Biochemist: The target is a DUF6173 family protein from Clostridiaceae, possibly just one domain of it: MELNYLNASGKSAVTGNPPLKEILNAIQAFEQNLEEHQEIALKLGGFGQSLTMFAEEIQCINDNMILFKGVSPHGEACTLIQHISQVNFILAAVPKSRDAETARRIKFMI

The starting design is an 80-residue minibinder: SEEEEFEEQYKSLMAELRDKKLTLEEKKKKAIKFVEERIEFSKKKGYDTKVLEEILAALKIVLKEPKDPNFILIFNLPPQ

Folding the sequences together gives this model.
């Protein structure tokens, strides 16, 4: 599948990794629809446990690997590595921490 | 079953990676070794190893940079 996007000059471009772009666009769209006091929680199931992390940054290591950086509910630094063929997280809209002045928004370091 | 063995091995790894008694270097070695062993297992079974090899390469990059020894690492592996 190929995706066409306008660059800053208004010219159409074809990305080298359409499934990656679709995943990132979905996350971005979900975040754009959050209320001001809400932020994204990533929820992961399987492997005998349910895990939650609050994403603060997204990086791509290569065309097929997504890296999420953030914190656990207990404030521990978290990194999630997923191959685009193995993406299995759920996006949840949750209230920000009462201790936080502003809700988290993800930095896309692509 | 192979699925049950995989789940048990993965849970064991995740518990070890959260163990505060392990050094960061020990955690790095355990994560890399686990994926390397899954690759060898897959080769013996005739399974495709491309995704696992890409995960291994990513792990090696990520594990060069962690600054916090209590850092939580989460990664998925393909089912067998």
């Amino acid at each position: 599948m190929e995706l066409n996007y306008l660059n800053a000059s208004g010219k159409s471009a074809v990305t080298g990794n359409p499934p990656l772009k679709e995943i990132l666009n979905a996350i971005q769209a979900f975040e754009q629809n959050l209320e001001e006091h809400q932020e994204i929680a990533l929820k992961l199931g399987g492997f005998g446990q349910s895990l939650t992390m609050f994403a603060e940054e997204i990086q791509c290591i290569n065309d097929n690997m997504i890296l999420f950086k953030g914190v656990s509910p207990h404030g521990e630094a978290c990194t999630l590595i997923q191959h685009i063929s193995q993406v299995n997280f759920i996006l949840a809209a949750v209230p920000k921490s009462r201790d936080a002045e502003t809700a988290r928004r993800i930095k896309f370091m692509i | 079953s192979e699925e049950e063995e995989f789940e048990e091995q993965y849970k064991s790894l995740m518990a070890e990676l959260r163990d505060k008694k392990l050094t960061l270097e020990e955690k790095k070695k355990k994560a890399i070794k686990f994926v390397e062993e899954r690759i060898e297992f897959s080769k013996k079974k005739g399974y495709d190893t491309k995704v696992l090899e890409e995960i291994l390469a990513a792990l090696k990059i990520v594990l060069k940079e962690p600054k916090d020894p209590n850092f939580i690492l989460i990664f998925n592996l393909p089912p067998q």

Where do they meet?

Structural biologist: The binder's strand pairs with the target's, making backbone hydrogen bonds to A77, T79 and I81. The binder's third helix lies across target M65, L67, I81 and H83, and its first helix meets F47 in a target loop. All the structures, and the binding outcomes drawn from their interfaces, are computed rather than measured.

Biochemist: Each round modifies the incumbent, the best design so far. We begin with I to K at position 74.

Structural biologist: Binder I74, in the strand, packs against target L44, L51 and L80. The variant ranks worse. Lysine keeps the backbone pairing but loses L80, and its charge probably suits this leucine cluster poorly.

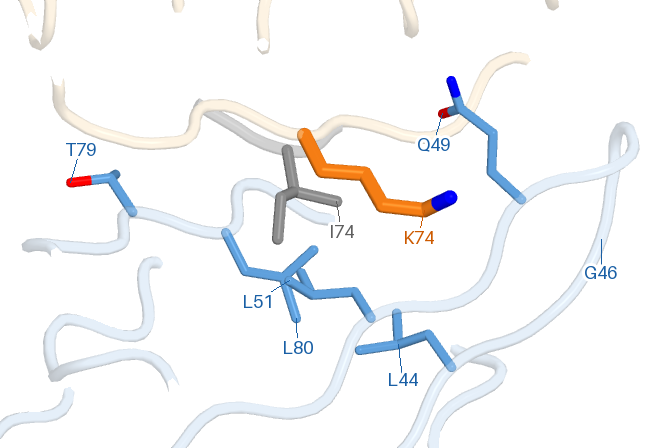
I to K at position 74 near target L44, L51 and L80, with the old side chain gray, the new one orange and target residues blue. Here and below, any dashes link polar atoms that lie close in one sampled model; only those that persist from model to model count as bonds in the text.

Biochemist: What about I to V at 61, N to K at 76 and L to F at 77?

Structural biologist: Binder I61 grazes the target's own I61, while N76 hydrogen-bonds to the backbone of target Q86 and L77 brushes that residue. Together they rank worse. Neither K76 nor F77 holds a steady contact, so the lost hydrogen bond may matter, though no change is isolated.

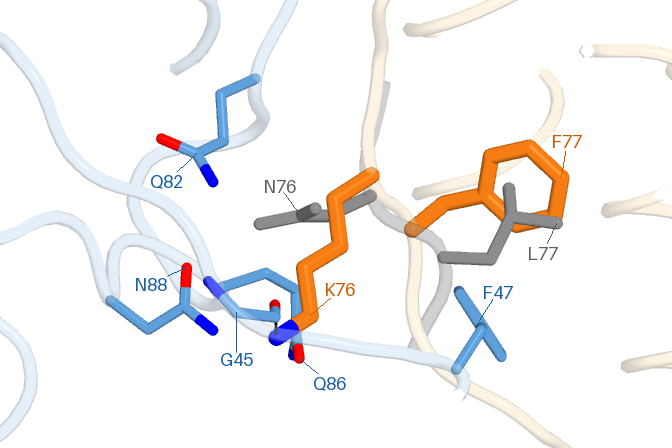
N to K at 76 and L to F at 77, near target Q86 and N88.

Biochemist: And F to Y at position 71?

Structural biologist: F71, in the loop before the binder's strand, rests on target T79. Tyrosine ranks worse. It contacts target A77 instead, perhaps because the added hydroxyl shifts the ring.

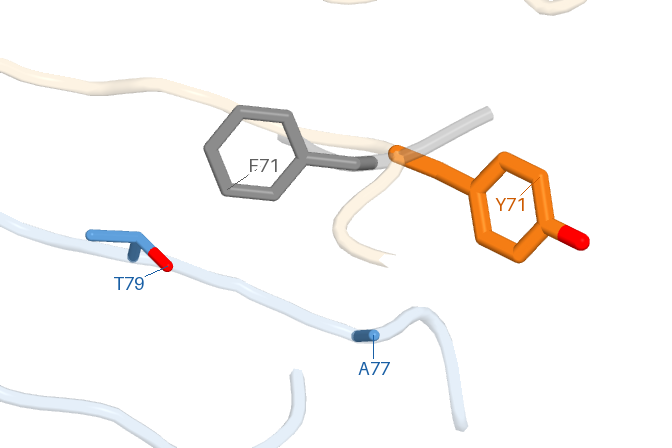
F to Y at 71, with target A77 and T79.

Biochemist: Next come D to N at 19, E to L at 54 and I to V at 74.

Structural biologist: Binder D19 has no steady partner, E54 in the third helix hydrogen-bonds to target N64 and H83, and I74 sits among the leucines. This set ranks far worse. L54 touches target M65 but cannot make those bonds, and the shorter V74 misses target L44. Either loss could contribute.

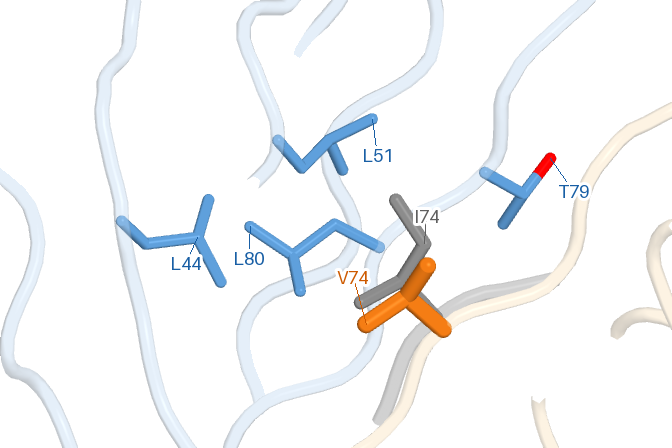
I to V at 74, with target L44, L51 and L80.

Biochemist: How does I to K at position 72 fare?

Structural biologist: I72, in the binder's strand, packs against target E76 and C78. The design ranks worse with lysine. Backbone pairing and the C78 contact survive, but no salt bridge to E76 replaces the lost packing. A branched hydrophobic group seems to fit better.

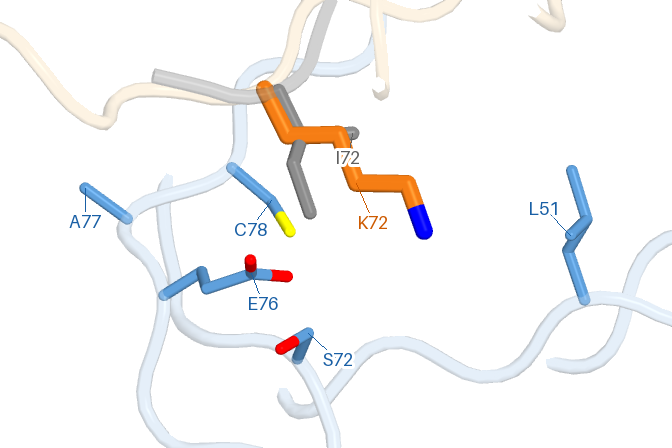
I to K at 72, with target E76, A77 and C78.

Biochemist: Then A to I at position 58?

Structural biologist: Binder A58 faces target M65 from the third helix. This ranks worse. Isoleucine reaches target I61, M65 and I81, but binder I55 loses M65 and V62 loses I81. The extra bulk may prop the helix away.

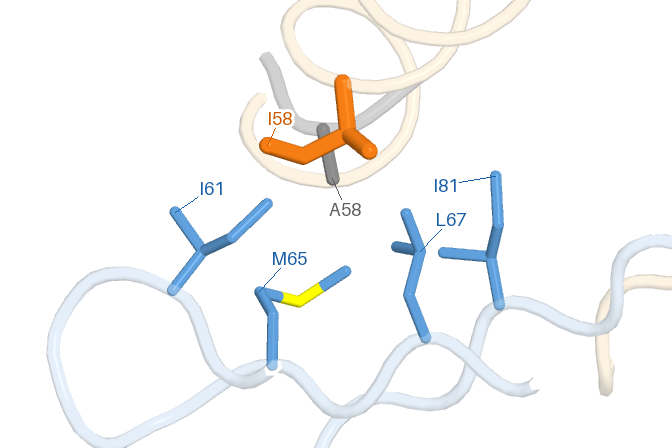
A to I at 58, with target I61, M65 and I81.

Biochemist: What happens with F to E at position 75?

Structural biologist: F75, in the binder's strand, lies against target I81. Glutamate ranks far worse, and the complex has no reliable predicted arrangement. Replacing an aromatic ring with a charge probably disrupts hydrophobic packing, at the interface or within the binder.

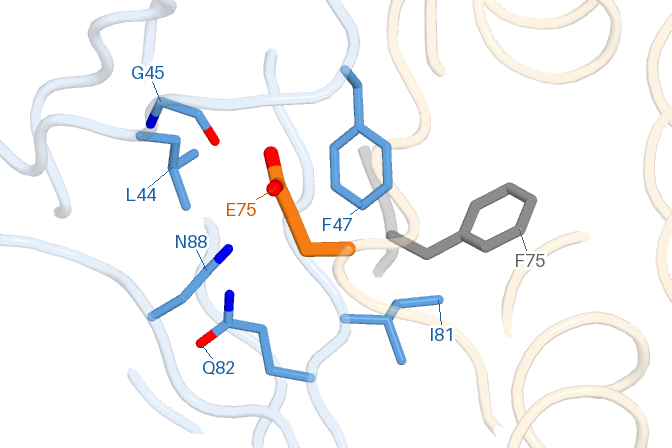
F to E at 75, laid onto the earlier design's pose, near target I81 and Q82.

Biochemist: And F to V at position 6?

Structural biologist: Binder F6, in the first helix, touches target F47. The ranking is about the same, so the incumbent stays. Valine makes no steady contact, suggesting that this ring contributes little.

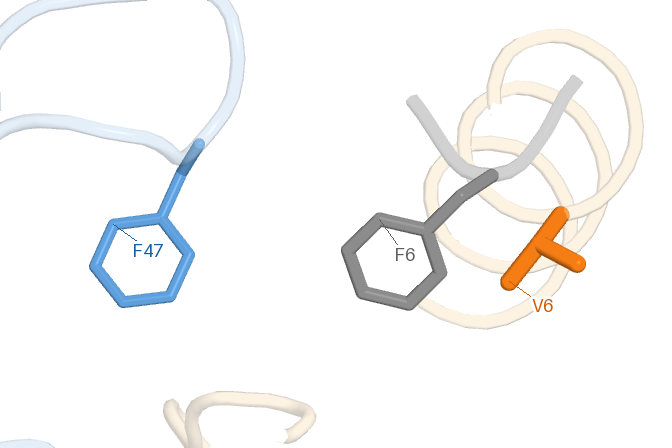
F to V at 6, with target F47.

Biochemist: What of E to R at position 54?

Structural biologist: This is the binder glutamate bonded to target N64 and H83. Arginine ranks far worse, with no dependable placement of the binder. A long, positive hydrogen-bond donor probably cannot stand in for an acceptor here.

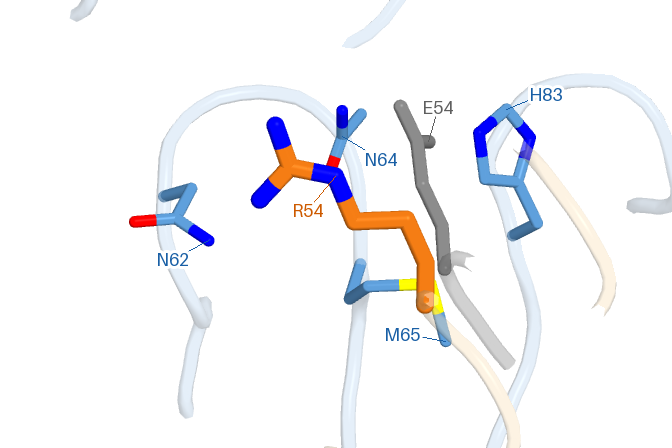
E to R at 54, with target N64, M65 and H83.

Biochemist: Now Y to H at position 10.

Structural biologist: Binder Y10 also rests on target F47. Histidine ranks better and gives us a new incumbent. It keeps that contact, while binder M14 joins it on F47 and K20 forms a salt bridge with target E76. The smaller ring may let the helix settle differently.

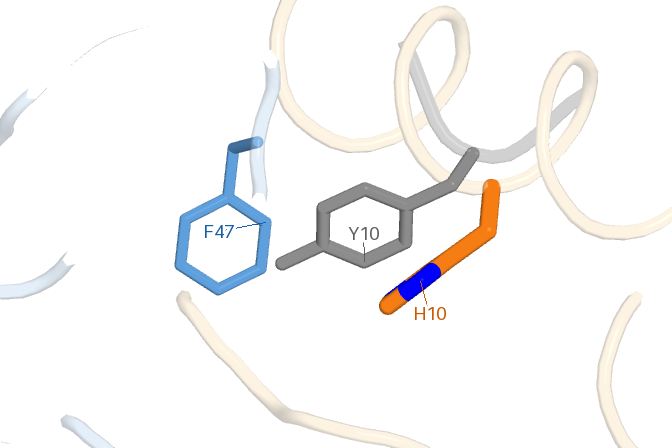
Y to H at 10, with target F47.

Biochemist: How about I to E at 55, F to M at 71 and I to L at 72?

Structural biologist: Binder I55 packs against target M65 and H83, F71 against A77 and T79, and I72 against E76 and C78. The trio ranks far worse. E55 loses H83, M71 trades T79 for C78, and L72 keeps its partners. A charge beside target M65 is a plausible cause, but unproven.

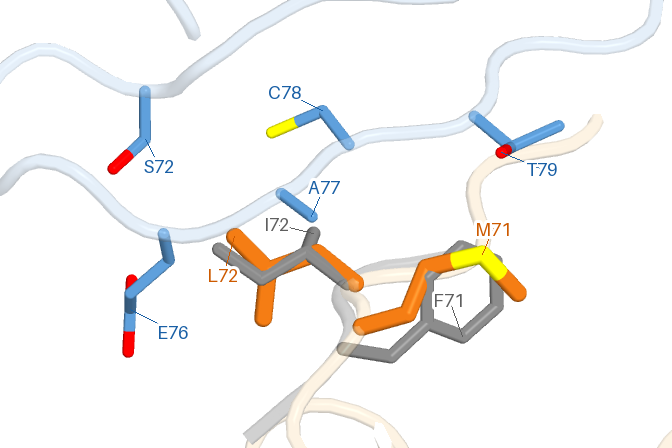
I to L at 72 and F to M at 71, with target E76, A77, C78 and T79.

Biochemist: And L to I at position 59?

Structural biologist: L59, in the binder's third helix, contacts target I81. The variant ranks better and becomes the incumbent. Isoleucine holds I81, which binder A58 now reaches too, and V62 gains target T79, although binder I55 loses H83 and F75 loses I81. Moving the branch point probably reseats the helix.

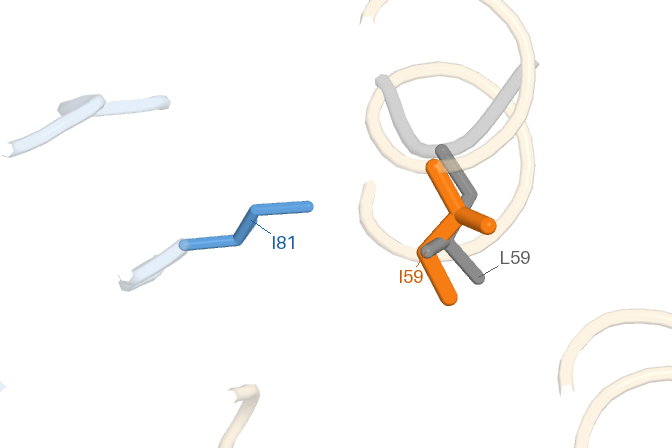
L to I at 59, with target I81.

Biochemist: Next are H to Y at 10, E to D at 54 and P to K at 79.

Structural biologist: Binder H10 touches target F47, E54 bonds to N64 and H83, and P79 skims Q86. The combination ranks better, and all three changes carry forward. Y10 is back on F47, so histidine is not essential, and K79 has no steady partner. D54 bonds only to N64, while binder I55 gains target M65 and H83. The shorter acid may make room, but the credit cannot be divided.

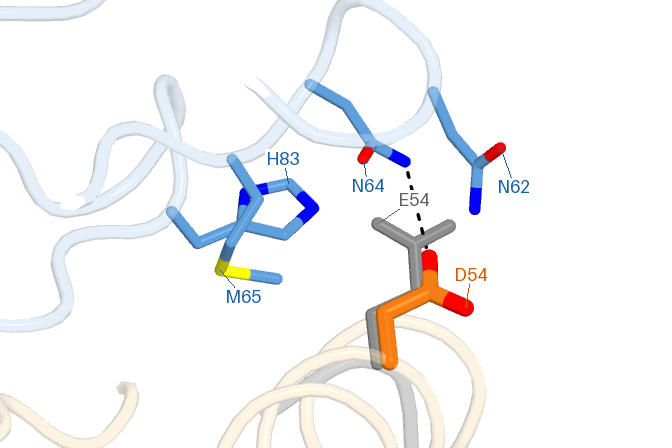
E to D at 54, with target N64, M65 and H83.

Biochemist: What about K to H at 20, I to W at 55 and V to K at 62?

Structural biologist: Binder K20 pairs with target E76, I55 covers M65 and H83, and V62 nestles against L67, T79 and I81. These rank far worse. The salt bridge goes and K62 has no steady contact. W55 reaches more of the target, even hydrogen-bonding to Q86, but may crowd the helix, since binder I59 loses target I81.

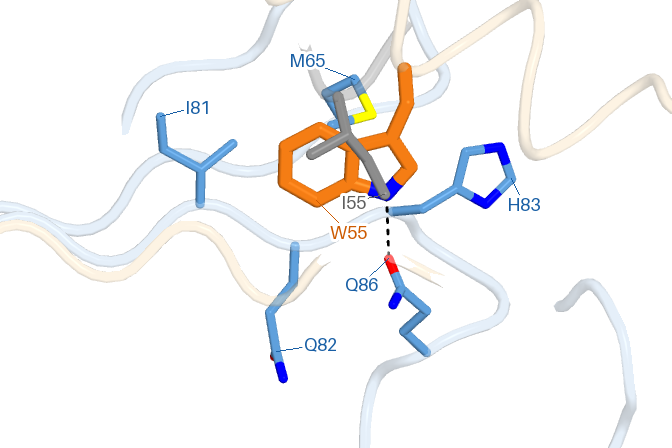
I to W at 55, with target M65, I81, H83 and Q86.

Biochemist: Then K to E at position 11?

Structural biologist: K11, in the binder's first helix, lies against target F47 and G48. The ranking hardly moves, and lysine stays. Glutamate keeps both contacts and adds a hydrogen bond to the G48 backbone, so the sign of the charge seems unimportant.

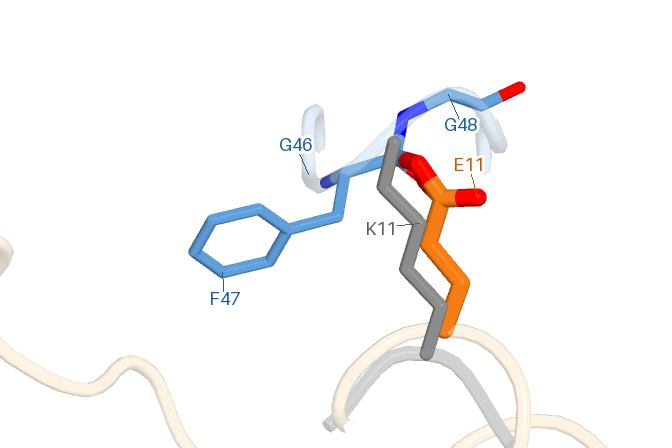
K to E at 11, with target F47 and G48.

Biochemist: And K to L at 11, V to A at 62 and P to A at 78?

Structural biologist: Binder K11 and V62 have the partners just described, and P78 rests on target Q86. The result ranks far worse. L11 loses G48, A78 makes a backbone hydrogen bond to Q86, and A62 only grazes L67, T79 and I81. Underfilling that hydrophobic patch is a likely contributor.

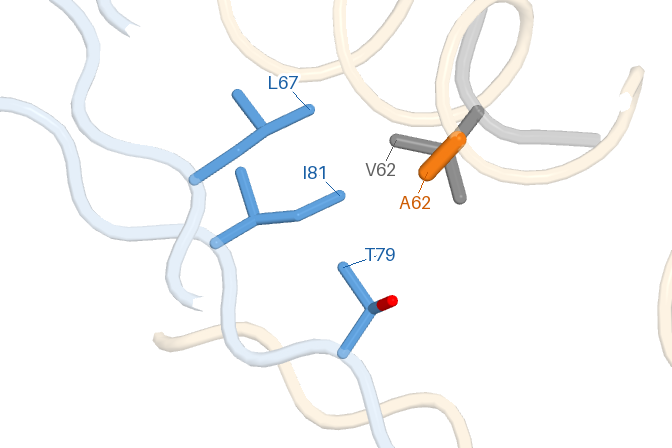
V to A at 62, with target L67, T79 and I81.

Biochemist: What about K to F at 20, A to G at 58 and N to K at 70?

Structural biologist: Binder K20 bridges to target E76, A58 contacts M65 and I81, and N70 brushes E76 and A77. Here the design ranks far worse. F20 touches E76 without pairing charges, G58 makes only glancing contacts, and K70 remains peripheral. Glycine may also loosen the helix, though its share is unknown.

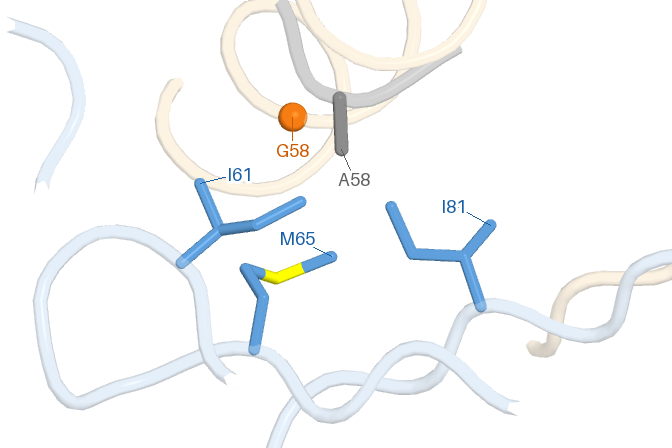
A to G at 58, with target I61, M65 and I81.

Biochemist: And V to Q at position 51?

Structural biologist: V51, in the binder's third helix, packs against target H83. Glutamine ranks worse. It keeps H83 and hydrogen-bonds to target S85 and Q86, but binder I55 loses H83 and A58 loses M65. The new bonds apparently don't repay the lost packing.

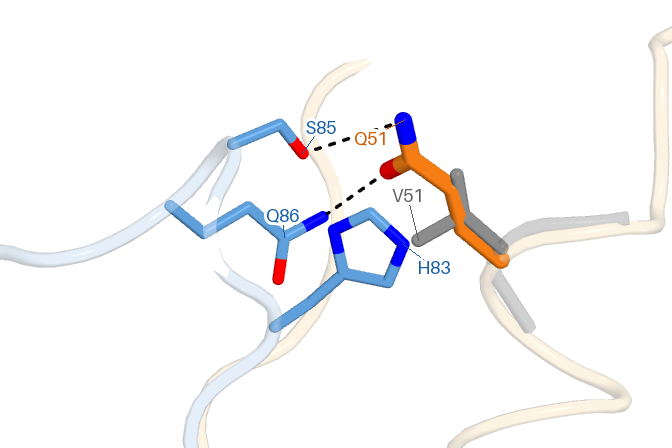
V to Q at 51, with target H83, S85 and Q86.

Biochemist: Which design comes out best overall?

Structural biologist: The one carrying E to D at 54, L to I at 59 and P to K at 79: SEEEEFEEQYKSLMAELRDKKLTLEEKKKKAIKFVEERIEFSKKKGYDTKVLEDILAAIKIVLKEPKDPNFILIFNLPKQ

It ranks far better than the start, and its predicted interface is confident.

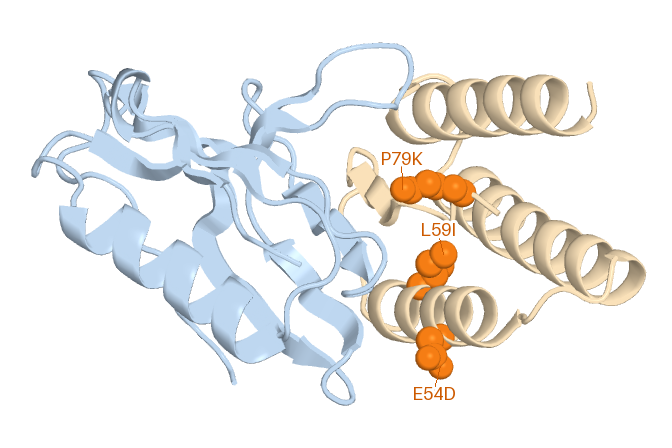
The whole final complex, target pale blue and binder pale orange, with side chains that differ from the start as orange spheres.

Biochemist: So what does this target want from a binder?

Structural biologist: The predictions favor a strand paired with target A77, T79 and I81, carrying isoleucines at binder positions 72 and 74 and phenylalanines at 71 and 75. Over target M65, L67, I81 and H83, they favor a closely fitted hydrophobic helix face: V51, I55, a small A58, I59 and V62. They also favor an acid at binder 54 for target N64, and perhaps K20 for target E76, though the evidence for aspartate, I55, V62 and K20 comes from combined changes. Around target F47, binder positions 6, 10 and 11 look more tolerant.

The predictions disfavor charges in the strand's hydrophobic positions, arginine at 54, bulk at 58, and extra hydrogen bonds gained at the expense of the helix's packing.